# Side-chain replacements in a minibinder for a DUF3710 protein

The target is a DUF3710 domain-containing protein from Frankiaceae.

Target sequence: MAFGRRRRQEADEAAFHDDELESGEHFTGEPEGPYDVTKAPRDDVQRLDVGALRVPALEGVQIQFQVEEATGRPMSVVIADGQSAMELAVFAAPKTRGLWEDVRAEIVEQLESTGGAPRTVDGRYGRELELALPTPVPGQLVPGRMIGVDGPRWFVRAVMTGPGAMDPREAPLLEETLRRLIVVRGDEAMPVRDPLPLKLPKEVTDHVEGGEGADPAGTGTESTSGRPQMPVPGARIAELR

Starting binder: MEKKIVTFKIPLGSSKSSKAFKKAYKKFLELKKKHKLLEFSEFFINLNFDGTFDFFILGMVLATEEEEKEIKSL

All structures and binding outcomes here are computed predictions, and none has been measured in an experiment.

1. The predicted affinity of T7R+Y25H comes out ahead of the starting binder, which is the first reference. In the binder's first helix, H25 keeps tyrosine's hydrogen bond to the backbone of target E69 and its contact with G72, but leaves V67. In the first strand, R7 grazes target L240, where threonine had no steady partner. The pose shifts, bringing binder F21, F28 and L29 against the target's E69–G72 loop. The smaller ring may let the helix settle there, although neither replacement is isolated. This design becomes the reference.

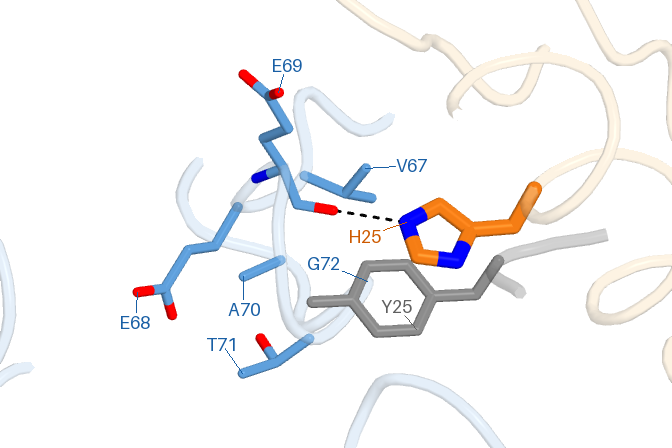
Y25H beside target V67–G72, with the old side chain gray, the new one orange and target residues blue. Dashes in these pictures mark polar contacts in a single prediction; some don't hold up in repeat predictions, and the text doesn't count them.

2. The F40N variant brings no predicted gain or loss. This binder loop position only brushes target P136, whether it is aromatic or polar, so it probably contributes little. The reference stands.

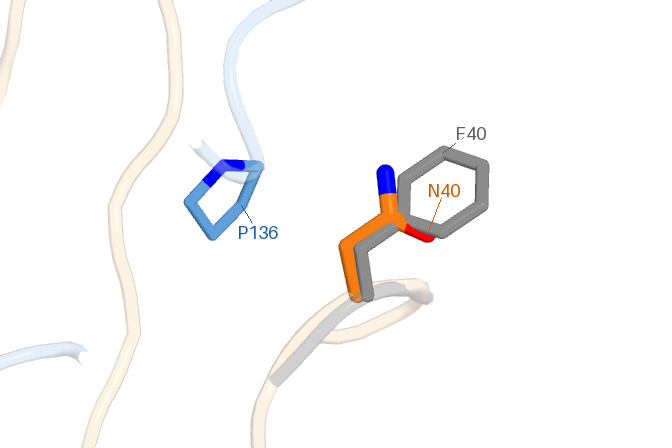
F40N beside target P136.

3. Applied to the reference, F21E is predicted to favor binding. The helix phenylalanine rested on target G72, whereas glutamate only skims V67, G72 and L200. Meanwhile, binder I45 regains a contact with target V67 that was lost in design 1. No salt bridge appears, so the benefit may come from removing a bulky ring and letting the neighboring strand seat better. E21 is carried forward.

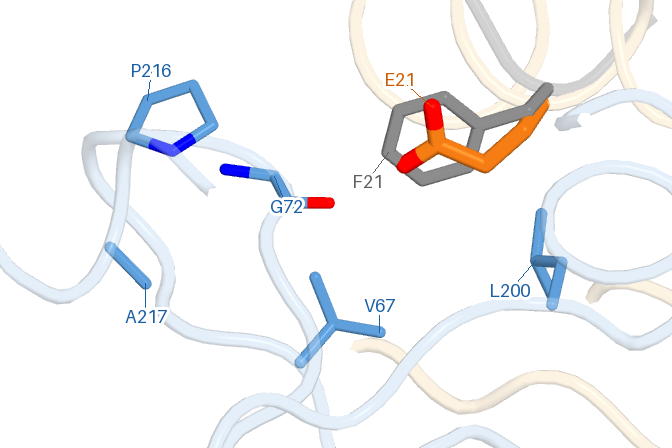
F21E with target V67, G72 and L200.

4. The modelled affinity of V61M comes out even with the reference. Both side chains, in the binder's third strand, make only glancing contact with target V137. Elsewhere, gains around binder H25 accompany the loss of the backbone hydrogen bond between binder F43 and target V67, and these changes may offset each other. V61 stays.

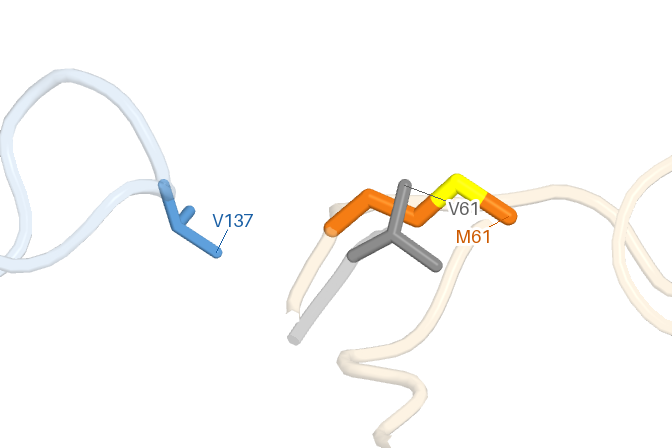
V61M beside target V137.

5. F43Y+I45Y is dropped, with far worse predicted binding. In the reference, these residues of the binder's second strand form backbone hydrogen bonds with target V67 and F65, joining the two proteins edge to edge. Their side chains cover target V67 and L200. With the tyrosines, no reliable pose emerges. Added bulk and hydroxyl groups may fit this nonpolar patch poorly, but either replacement could be responsible.

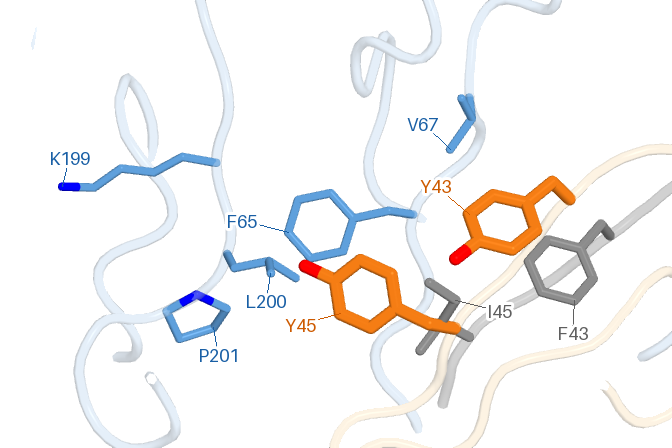
F43Y+I45Y with target F65, V67, L200 and P201.

6. S18R+F28Q strongly disfavors binding in the prediction. In the binder helix, R18 lies against target L200 as serine did, but Q28 loses phenylalanine's contact with target E69. Binder H25 also loses its hydrogen bond to that residue. A weakened hold on the target loop is a plausible cause, though the long, charged arginine may contribute. Neither is kept.

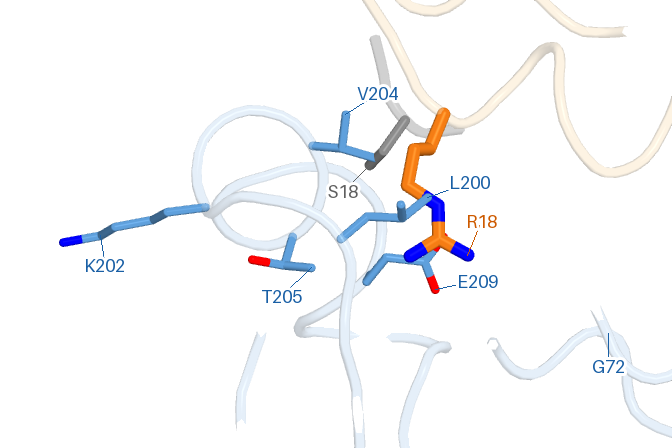
S18R with target L200, K202 and V204.

7. The computed affinity of F43K+F53M falls far behind the reference, and the pair is discarded. Binder F43 covered target V67, while F53, in the third strand, covered target L200 and P201. The variant has no dependable pose. Placing a charge against valine is probably costly, but the loss of the F53 ring cannot be separated from it.

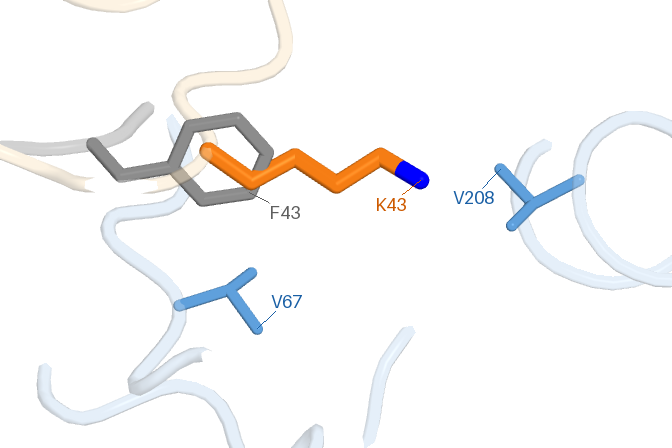
F43K with target V67 and V208.

8. L29F+F43M yields neither gain nor loss in predicted binding. Binder F29 rests on target E69 as leucine did, and M43 preserves both the packing and the backbone hydrogen bond with target V67. Position 43 therefore seems to accept a flexible nonpolar side chain in place of a ring. The reference is unchanged.

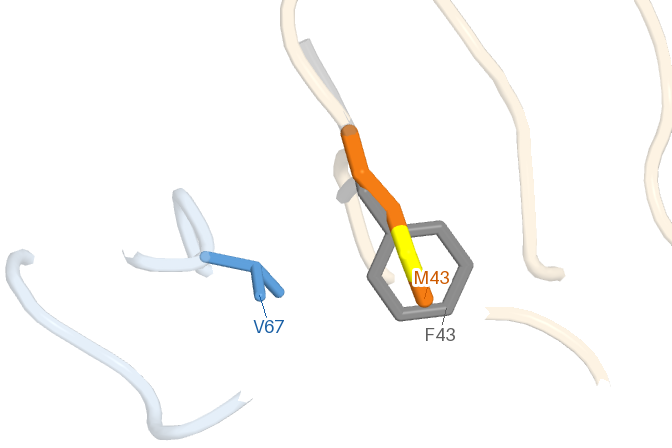
F43M beside target V67.

9. On its own, I45M is predicted to disfavor binding severely. Isoleucine pairs its backbone with target F65 and packs against V67 and L200, whereas the methionine variant finds no convincing pose. Both residues are nonpolar, which points to shape. Isoleucine branches at its beta carbon, a feature that favors strand geometry, while methionine is longer and unbranched. I45 stays.

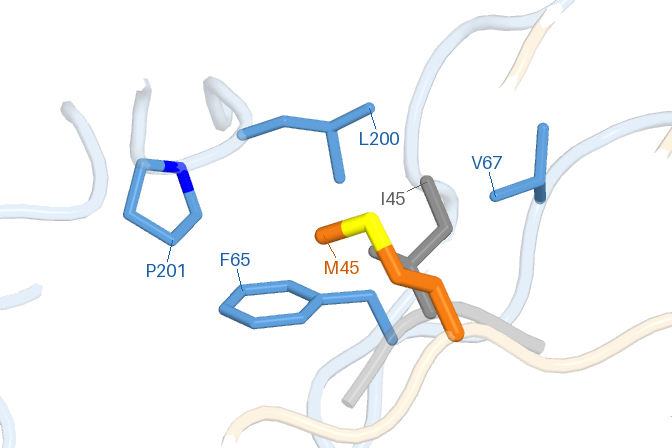
I45M with target F65, V67, L200 and P201.

10. The predicted affinity of S18P comes out level with the reference. Proline keeps serine's contact with target L200, although binder F43 loses its backbone bond to target V67. Proline often disrupts helices, but may be tolerated here because it lies near the start of one. It is not adopted.

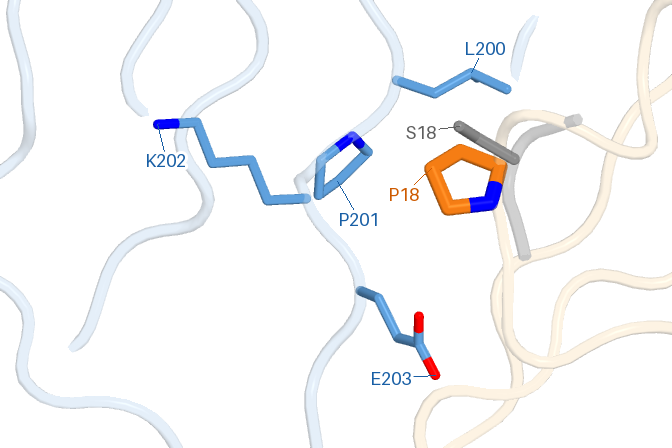
S18P with target L200–E203.

11. F49W+L62F is dropped, as it is predicted to bind worse. In a binder loop, F49 touches target L48, A57 and I63. Tryptophan keeps A57 but trades the others for L58 and E59. In the third strand, F62 loses leucine's contact with target V137, and the backbone bond from binder F43 to target V67 also disappears. Either larger ring may fit its site less well.

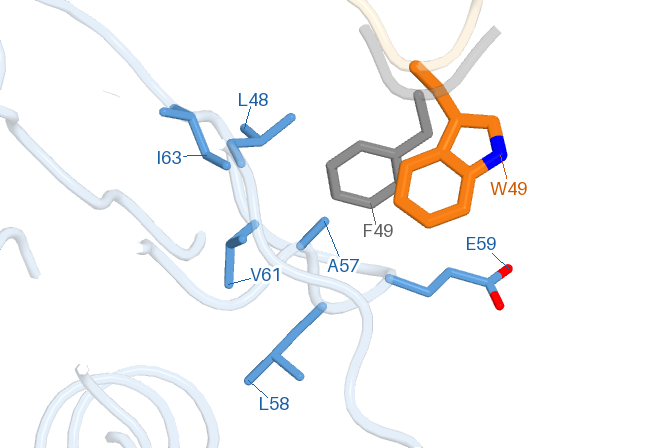
F49W with target L48, A57, L58, E59 and I63.

12. Applied to the reference, H25S+F44L sharply disfavors modelled binding. Binder L44 still packs on target Q66, but S25 loses both the hydrogen bond to the target E69 backbone and the contact with G72. Serine is probably too short to span a gap that tyrosine and histidine both bridge. A contribution from F44L cannot be excluded, and both replacements are discarded.

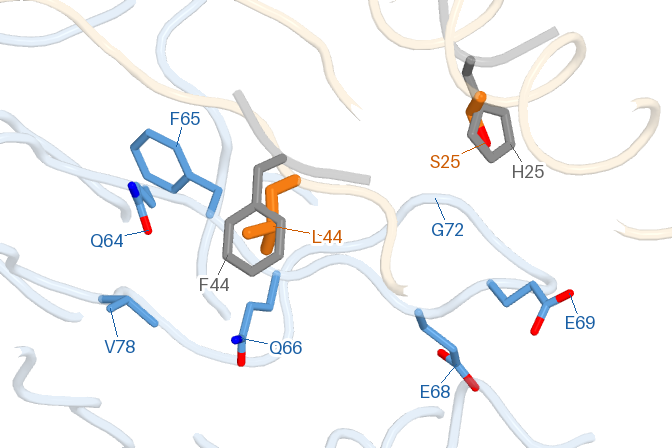
H25S+F44L with target Q66, E69 and G72.

13. The computed affinity of I45V comes out even with the reference. Valine keeps the backbone bond to target F65 and the contact with L200, while its side chain packs on F65 instead of V67. Nearby, binder L47 loses some packing. Unlike methionine, valine retains the beta branch, which may explain why it is tolerated. The reference stands.

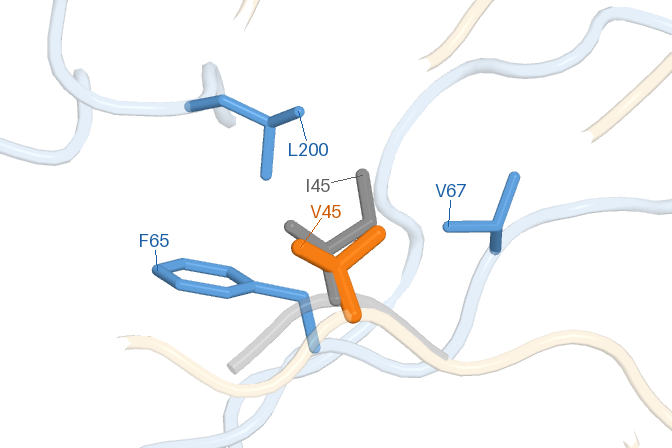
I45V with target F65, V67 and L200.

14. F43M+I45V is a keeper, with better predicted binding, and becomes the reference. Binder M43 covers target V67, V45 covers F65 and L200, and both backbone bonds persist. The pose shifts: binder E21 settles on target L200, and H25 adds a hydrogen bond to the target G72 backbone. I45V was neutral alone, as was F43M alongside L29F. The gain thus appears cooperative, perhaps because slimming both side chains lets the helix approach more closely.

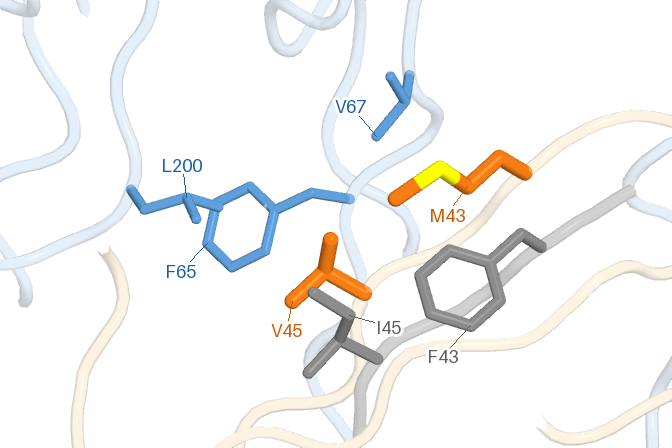
F43M+I45V with target F65, V67 and L200.

15. Applied to the new reference, S18P is binding-neutral in the prediction. Proline again touches target L200. The pose shifts, and binder R7, F44 and F56 pick up contacts with E239 or L240 in the target's tail. These bring no net benefit, possibly because a chain end is mobile. S18 stays.

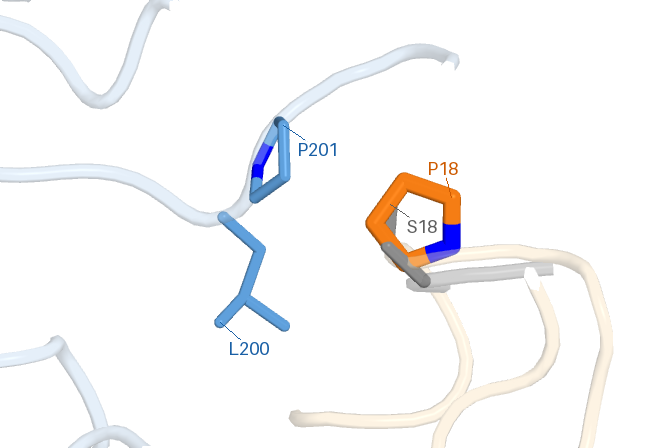
S18P with target L200 and P201.

16. The predicted affinity of S18Y+V45L comes out far behind the reference. Binder Y18 still meets target L200, and L45 keeps valine's partners, so the direct contacts do not explain the loss. The pose shifts, however, separating binder H25 from target G72's backbone and binder I5 from target V137. Leucine lacks a beta branch and tyrosine is much larger than serine, so either may misalign the binder. Neither is kept.

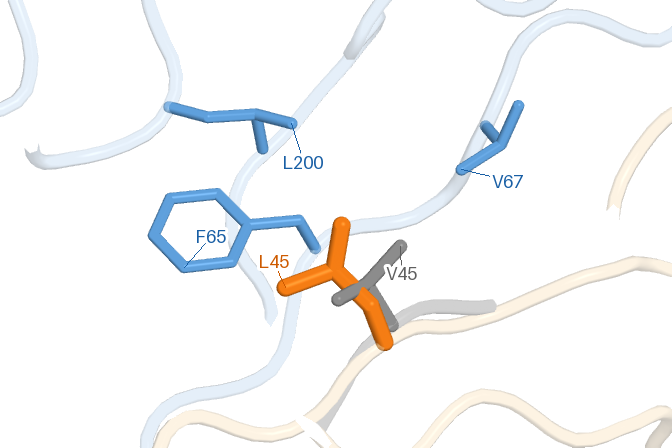
V45L with target F65, V67 and L200.

17. The F40M variant gives no predicted gain or loss. Like phenylalanine and asparagine, methionine merely grazes target P136, supporting the view that this loop position is peripheral. F40 stays.

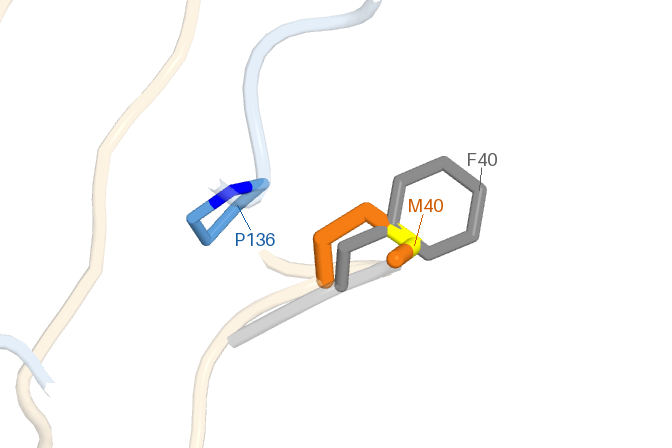
F40M beside target P136.

18. K32D+E42W heavily disfavors predicted binding and is discarded. In the binder helix, K32 formed a salt bridge with target E69, whereas aspartate places a like charge beside it. In the second strand, E42 lightly touched target Q66, R236 and I237. In the shifted pose, D32 forms a salt bridge with target R227 and W42 packs on the same arginine, while binder M60 leaves target T135 and V137. Charge repulsion is a likely cause, although the tryptophan may share responsibility.

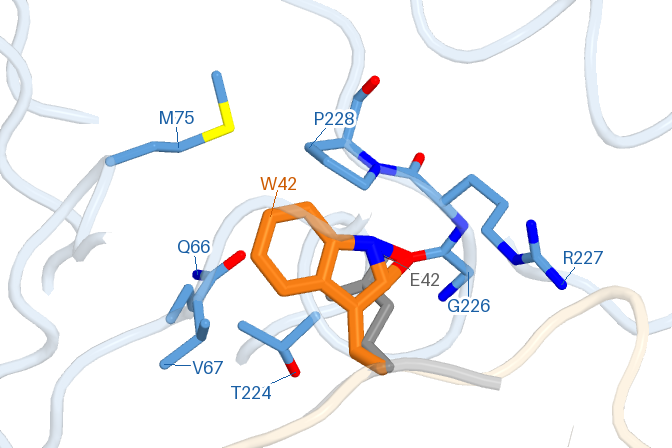
E42W with target Q66, V67 and R227, with the old binder laid onto the new pose.

The best binder is design 14, which carries T7R+F21E+Y25H+F43M+I45V. It is predicted to bind far better than the starting binder, with a confidently modelled interface.

Final binder: MEKKIVRFKIPLGSSKSSKAEKKAHKKFLELKKKHKLLEFSEMFVNLNFDGTFDFFILGMVLATEEEEKEIKSL

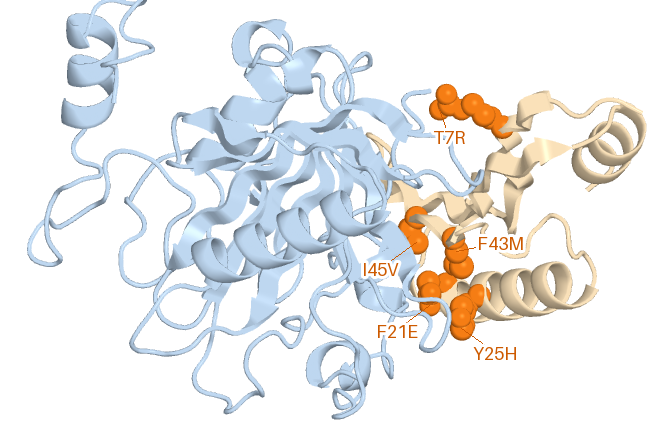
The final complex, with the target pale blue, the binder pale orange and side chains that differ from the start shown as orange spheres.

The predictions favor a binder strand whose positions 43, 45 and 47 pair with the backbone of target V67, F65 and I63. Position 45 suits a beta-branched residue, valine or isoleucine, and position 43 a nonpolar one, with M43 and V45 the best pair tried. Further nonpolar contacts come from binder L47 and F53 on target P201, and from M60 on target T135–V137.

Along the helix, the predictions favor glutamate over phenylalanine at 21, a side chain at 25 that can hydrogen-bond to the target loop's backbone, and F28 and K32 against target E69. Position 18 accepts serine or proline, while 40 and 61 tolerate the replacements tried.

Methionine at 45 is the clearest thing to avoid. The other warnings come from paired replacements and are less certain: leucine or tyrosine at 45, lysine or tyrosine at 43, large residues at 18, serine at 25, glutamine at 28, bulkier side chains at 49 or 62, and a negative charge at 32 facing target E69.